Engineer: A tyrosine sits amid a run of acidic residues in my target, a PqqD family protein from an Omnitrophica bacterium. The binder is an antibody Fv.

Target: MSPDLFQAKISRNPKVAWQKIEDKIVAVHPEKRRIHIIYDSGVSIWEALAKPKRFEEIVDFILEDYEVGENIVNKDVGNFLKVLKDKELISLEE

Starting design: VH: QVQLVQSGAEVKKPGASVKVSCKASGYTFTRSYIHWVRQAPGQGLEYMGWIKPGSGRTNYAQKFQGRVTMTRDTSISTVYMEVRRLRSDDTAVYYCATVVKRQRVWGQGTLVTVSS VL: DIVMTQSPSSLSASVGDRVTITCRASQNVRNYLHWYQHEPGKAPKLLIYAASKLAGGVTSRFSGSGSGTDFTLTISTLQPEDFATYYCLQTRFSPLTFGGGTKVDIK

Co-folded model of the target and the binder:
């Protein structure tokens, strides 16, 4: 059973090595040794996680940059966080 | 610096279509949204919708659903906004705009005149 | 869509006057409310963002206040260059919506 994305405190997985290169995030999964590239608006979501945040706080951070409406950003942030969770690039804490 | 440059003025007949371009420079094109706003003579600013250049996904204000199409060409950092089945009340100055590092940047505007 | 009701629709004022313009949202938009200055033939210019924050390069004669549904733009001492139309814009919900505008004319 996994913590609920929409209620948990979300952070970058501290075991993931990553670096920002030319406005992209290059991340290496600690166990699978796979390289993951985060680009476009996903970089902003990764940057929001410089400090642990709840879902709503990530959305507010993104709204300052993108101004496309909470209804759009909620969906996009939620979908992207699910991808990051599935790739084990983030940690959830209730 | 961040700049949006639009195509020139157009004169069209009712029933025709118009396609306005907006070329972006000075930032990562795919890391933004491009908004379109218009102003008809004697009227206020009217929001039309946005396109996300990285994916091509669009969102249109309800009034423009079905008549407006926004597209992009990432190889030349350009978005396009097309209005079909033009009517005289589509006469307006059309603007593209974006937000980059919390600054709102606007194109210079494109006058589209629809007359018989 | 969120309706933004702006008042007055127009006003006349003298140089030196204090001018107050209001904007009411049909739903709570928190502080995702911005004020623009617009002159025909030019691109709109951001004055105030996030309800009360002054945009870069904008004179401190402009200020904004409010949150939720009721917002105010104030010009403390009207200058000749301030004759324009002013718009509020909400960005909490897509589609974004502008207020109807307030035209400020000099007497």
């Amino acid at each position: 059973m996994s913590p609920d994305l929409f209620q948990a405190k979300i952070s970058r997985n501290p075991k993931v090595a990553w670096q920002k290169i030319e406005d992209k995030i290059v991340a290496v999964h600690p166990e699978k040794r796979r390289i993951h590239i985060i680009y476009d608006s996903g970089v902003s979501i990764w940057e929001a996680l410089a400090k642990p945040k709840r879902f709503e706080e990530i959305v507010d951070f993104i709204l300052e940059d993108y101004e496309v409406g909470e209804n759009i950003v909620n969906k996009d942030v939620g979908n992207f966080l699910k991808v990051l969770k599935d790739k084990e690039l983030i940690s959830l804490e209730e | 610096q961040v700049q949006l440059v639009q195509s020139g003025a157009e004169v069209k007949k009712p029933g025709a279509s118009v396609k306005v371009s907006c070329k972006a420079s000075g930032y990562t094109f795919t890391r933004s949204y491009i908004h379109w706003v218009r102003q008809a003579p004697g009227q206020g600013l009217e929001y039309m919708g946005w396109i996300k250049p990285g994916s091509g996904r669009t969102n249109y204000a309800q009034k423009f659903q079905g008549r407006v199409t926004m597209t992009r060409d990432t190889s030349i950092s350009t978005v396009y906004m097309e209005v079909r089945r033009l009517r005289s009340d589509d006469t307006a100055v059309y603007y593209c705009a974006t937000v980059v590092k919390r600054q709102r940047v606007w194109g210079q505007g494109t006058l589209v005149t629809v007359s018989s | 869509d969120i309706v933004m009701t702006q008042s007055p629709s127009s006003l006349s004022a003298s140089v030196g006057d204090r001018v107050t313009i209001t904007c009411r949202a049909s739903q709570n938009v928190r502080n995702y409310l911005h004020w623009y200055q617009h002159e025909p033939g030019k691109a709109p210019k951001l004055l105030i963002y996030a309800a009360s924050k002054l945009a870069g390069g904008v004179t401190s004669r402009f200020s904004g206040s409010g949150s939720g549904t009721d917002f105010t733009l104030t010009i403390s001492t009207l200058q000749p260059e301030d004759f324009a139309t002013y718009y509020c814009l909400q960005t909490r919900f897509s589609p974004l919506t502008f207020g109807g505008g307030t035209k400020v004319d000099i007497k």

Analyst: That is target Y66. Numbering is sequential along each chain; binder residues carry VH or VL, and unlabelled ones are the target's. All structures and outcomes here are computed, with no experiment behind them.

Engineer: The first round is VL L96N, at a CDR-L3 leucine resting against V68. Is it worth synthesizing for tighter binding?

Analyst: Probably not; predicted binding looks unchanged. The asparagine hydrogen-bonds to the E67 backbone, and VH H35 to the Y66 backbone, perhaps offsetting the lost hydrophobic contact.

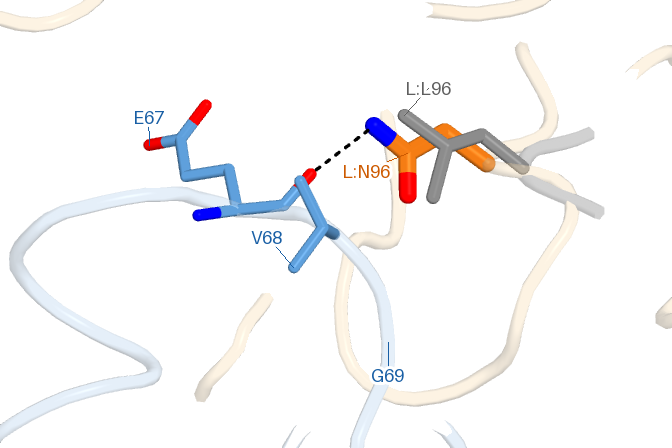
VL L96N with target E67, V68 and G69; the old side chain is gray, the new one orange and the target blue. The close-ups each come from a single predicted structure, whose polar contacts are dashed; a bond that most other predictions lack is treated as absent in the text.

Engineer: VL Y32 in CDR-L1 hydrogen-bonds to D60 and leans on L63. True or false: VL Y32H changes predicted binding very little.

Analyst: True. Histidine keeps L63 but drops the hydrogen bond, suggesting that the ring matters more than the hydroxyl. The starting design remains the current lead.

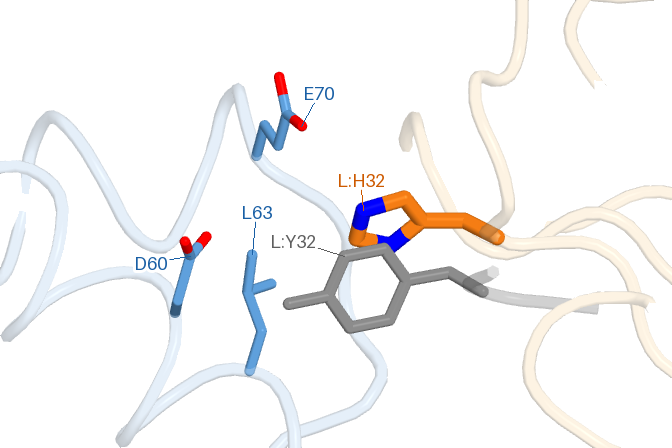
VL Y32H with target D60, L63 and E70.

Engineer: Should I worry about VH R31Q/G54L/N59D/V99I? VH R31 in CDR-H1 forms salt bridges with D23 and E47, hydrogen-bonds to S44 and touches D40 and V43. VH G54 grazes D40, VH N59 grazes I72, and VH V99 touches E67.

Analyst: Yes, binding is predicted to worsen sharply. Glutamine still reaches D23 but forms no salt bridges. The leucine meets D40, the isoleucine meets D65 and E67, and the aspartate finds no stable partner. Losing positive charge at an acidic surface is a plausible cause, though the edits can't be separated.

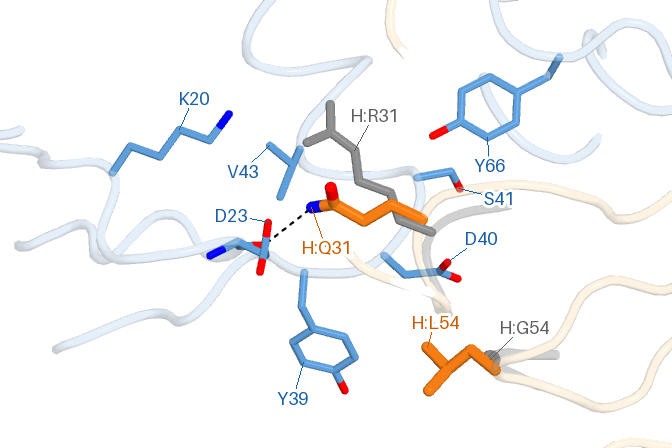
VH R31Q/G54L with target residues including D23, D40 and V43.

Engineer: VH R102 in CDR-H3 pairs with E64 and D65. Does VH R102K gain or lose predicted affinity?

Analyst: Neither; it is conserved. Lysine keeps the E64 salt bridge and hydrogen-bonds to D65 through its backbone, so either positive side chain seems adequate. The arginine stays.

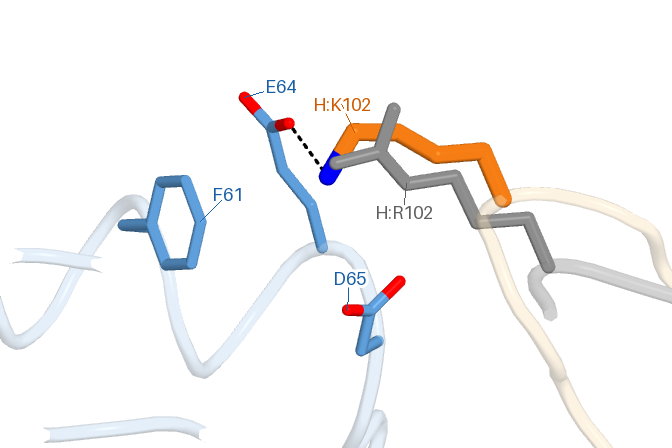
VH R102K with target F61, E64 and D65.

Engineer: VL R30 in CDR-L1 makes a salt bridge with D60. Is VL R30H worth making?

Analyst: No, it is predicted to bind far worse. Histidine, shorter and mostly uncharged, loses D60 and only brushes E70. This spot likely needs both reach and charge.

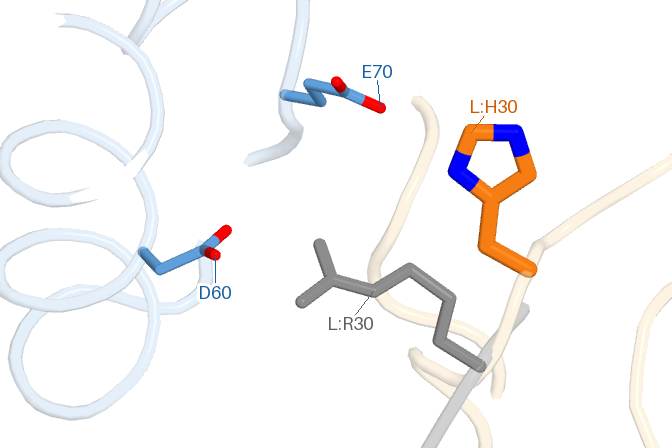
VL R30H with target D60 and E70.

Engineer: Back to the arginine bridging D23 and E47. True or false: VH R31V alone hardly changes predicted binding.

Analyst: False; it deteriorates. Valine touches D40 and its backbone bonds to Y66, but the salt bridges and the S44 hydrogen bond vanish, as does the VH K52 bridge to D76. A short nonpolar group apparently cannot serve this acidic patch.

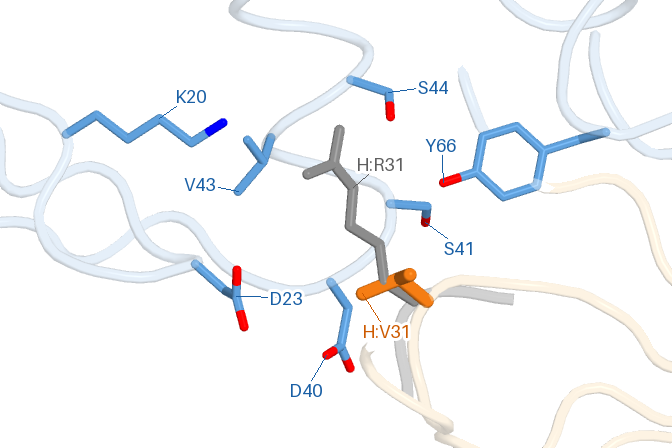
VH R31V with target residues including D23, D40 and S44.

Engineer: Might VH R31N/Y33L with VL R92K/F93Y wreck binding? Besides that same arginine, VH Y33 contacts Y66, V68 and D76, VL R92 holds E70 by salt bridge and backbone, and VL F93 skims G69 to N71.

Analyst: Yes, predicted binding is far worse. The complex cannot be modelled reliably, so there are no new contacts to interpret. Removing VH R31 probably contributes.

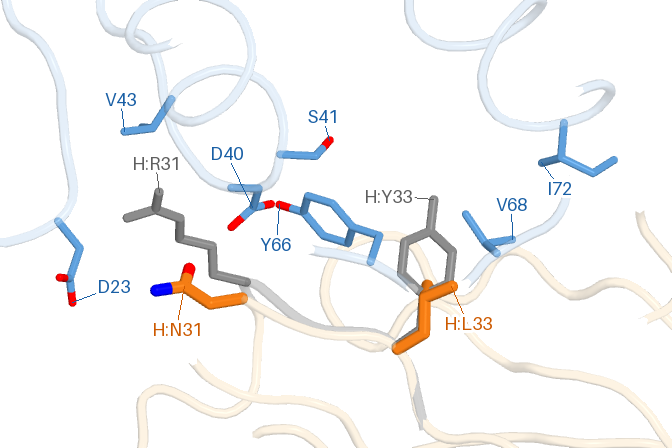
VH R31N/Y33L with target residues including D23, Y66 and V68.

Engineer: VH G54 in CDR-H2 scarcely reaches D40. Does VH G54A gain or lose affinity?

Analyst: It gains predicted affinity and becomes the current lead. The methyl settles against D40, plausibly filling a small gap. Elsewhere, VL R30 adds a salt bridge to E70, while VH K52 loses its hydrogen bond to S41.

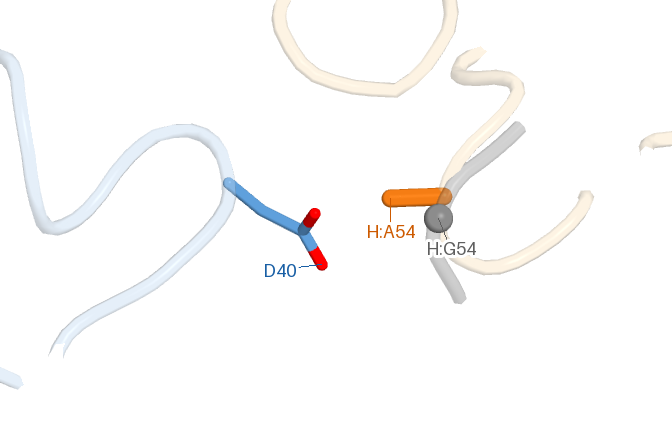
VH G54A with target D40.

Engineer: Is VH R31G/S32D/R102E with VL Y32S worth synthesizing? The arginines pair with D23, E47, E64 and D65, VH S32 grazes Y66, and VL Y32 contacts D60 and L63.

Analyst: No, it is expected to bind far worse, and no trustworthy binding arrangement emerges. Removing arginines and adding acids probably repels this negative surface, though no single edit can be blamed.

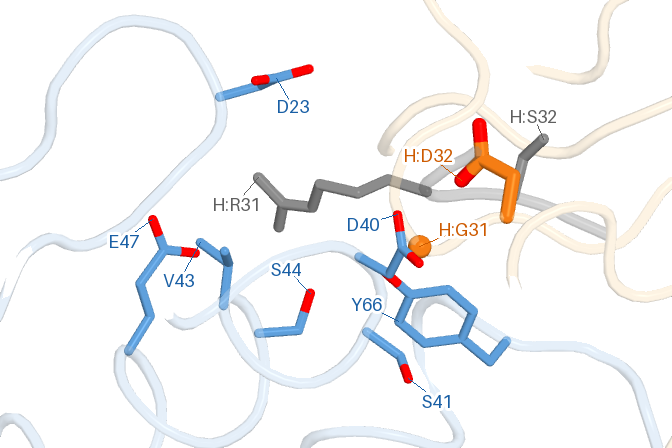
VH R31G/S32D with target residues including D23, E47 and Y66.

Engineer: Next is VH S32Y with VL S52D/T91F/L96N. VH S32 grazes Y66, VL S52 has no stable contact, VL T91 touches E67 and VL L96 touches V68. True or false: predicted binding changes very little.

Analyst: False; it improves, and all these edits enter the current lead. The tyrosine lies against Y66, the phenylalanine spans L63 and E67, and the aspartate stays unengaged. The asparagine and VH H35 again bond to the target backbone. Since VL L96N alone was neutral earlier, added aromatic packing is a reasonable but unproven explanation.

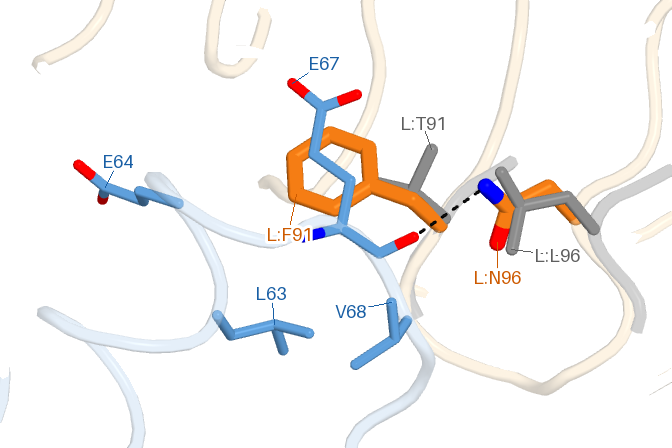
VL T91F/L96N with target L63, E64, E67 and V68.

Engineer: VH T28 in CDR-H1 touches and hydrogen-bonds to D23. Should VH T28I worry me?

Analyst: Yes, binding is predicted to worsen. Isoleucine keeps the contact but cannot hydrogen-bond, and VH R31 loses its D23 salt bridge. The hydroxyl may help organize this polar cluster.

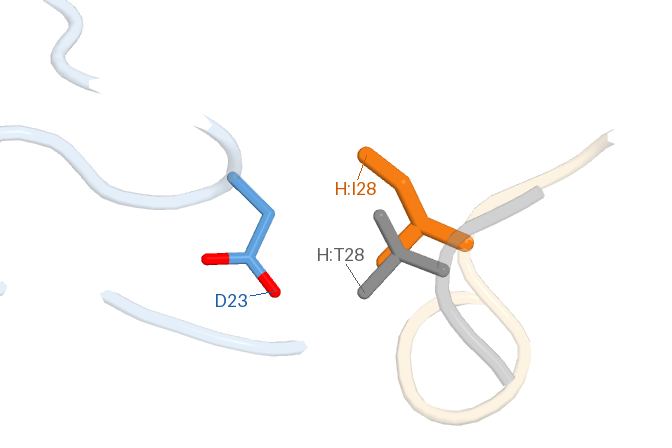
VH T28I with target D23.

Engineer: Does VH T28D/R31N/R104P with VL Y32I gain or lose affinity? VH T28 and VH R31 share D23, VH R104 pairs with E67, and VL Y32 covers D60 and L63.

Analyst: It loses a great deal of predicted affinity. The aspartate puts negative charge beside D23, asparagine and proline give up the arginines' salt bridges, and isoleucine only brushes L63 and E70. Any of these could contribute.

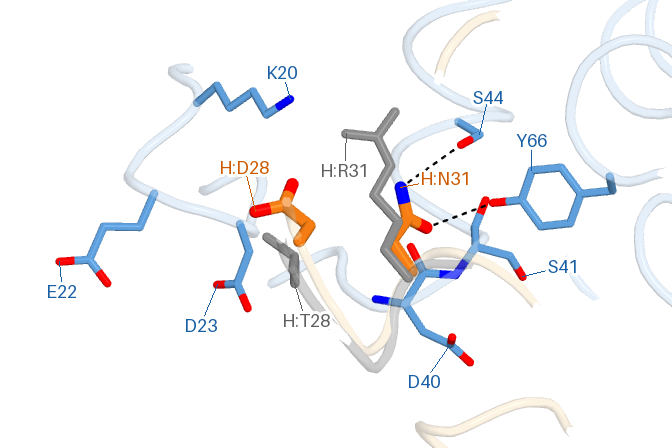
VH T28D/R31N with target residues including D23, D40 and S44.

Engineer: VH T30 in CDR-H1 hydrogen-bonds to D40. Is VH T30K worth making?

Analyst: Probably not; predicted binding is about the same, so threonine stays. Lysine lies against D40 without forming a salt bridge. Positive charge near an acid seems no guarantee of a gain.

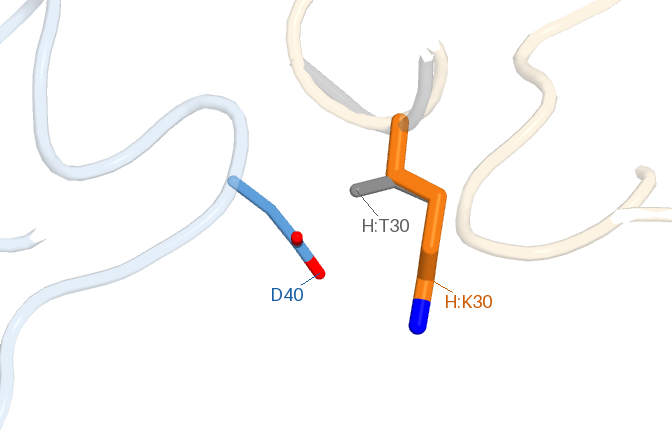
VH T30K with target D40.

Engineer: True or false: VH T30P/A54T with VL F91P/R92H leaves predicted binding much the same. Both VH residues meet D40, VL F91 covers L63 and E67, and VL R92 pairs with E70.

Analyst: False; it deteriorates severely. VH P30 loses the D40 hydrogen bond, though VH T54 makes one. VL P91 abandons L63, and VL H92 keeps hydrogen bonds to E70 but no salt bridge. The prolines may also distort their loops; the blame can't be divided.

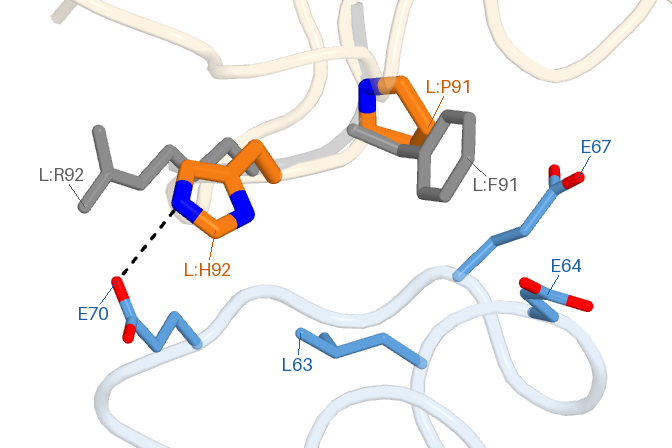
VL F91P/R92H with target L63, E64, E67 and E70.

Engineer: VL Y32 hydrogen-bonds to D60 and rests against D60 and L63. Could VL Y32F wreck binding?

Analyst: No, it is predicted to enhance it, and it joins the current lead. Phenylalanine gives up the hydrogen bond but lies across D60, L63 and E64. As histidine suggested, the hydroxyl seems dispensable, and a more hydrophobic ring may fit this helix better.

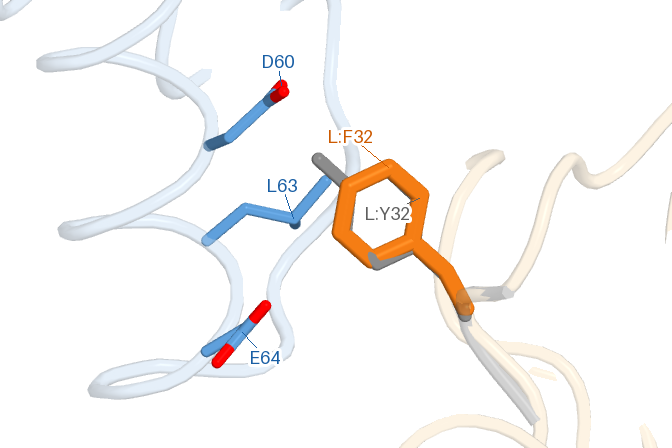
VL Y32F with target D60, L63 and E64.

Engineer: Which design is best overall?

Analyst: That last one, with VH S32Y/G54A and VL Y32F/S52D/T91F/L96N. Its interface is confidently modelled, and it is predicted to bind far better than the start.

Final design: VH: QVQLVQSGAEVKKPGASVKVSCKASGYTFTRYYIHWVRQAPGQGLEYMGWIKPASGRTNYAQKFQGRVTMTRDTSISTVYMEVRRLRSDDTAVYYCATVVKRQRVWGQGTLVTVSS VL: DIVMTQSPSSLSASVGDRVTITCRASQNVRNFLHWYQHEPGKAPKLLIYAADKLAGGVTSRFSGSGSGTDFTLTISTLQPEDFATYYCLQFRFSPNTFGGGTKVDIK

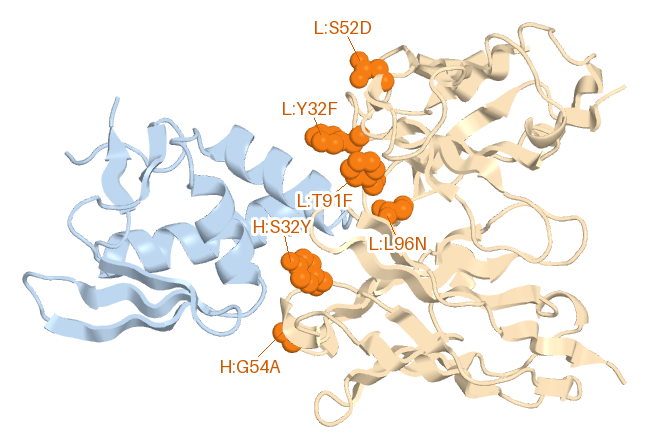
The final complex, with the target pale blue, the binder pale orange and side chains that differ from the start as orange spheres.

Engineer: What does this target want from a binder?

Analyst: The predictions favor long, positive side chains facing its acids, most clearly VH R31 at D23 and E47, and VL R30 at D60 and E70. Arginine or lysine serves at VH 102. VH K52, VH R57, VH R104 and VL R92 also form salt bridges, but none is tested alone.

They also favor a hydroxyl at VH 28, alanine over glycine at VH 54, and phenylalanine at VL 32. The rings of VH Y32 against Y66 and VL F91 against L63 look useful, though they arrive as part of a group.

They disfavor trading the key arginines for shorter, neutral residues or making VH 28 nonpolar. Acids facing acids and prolines in contact loops also look risky, though that evidence comes only from combined edits.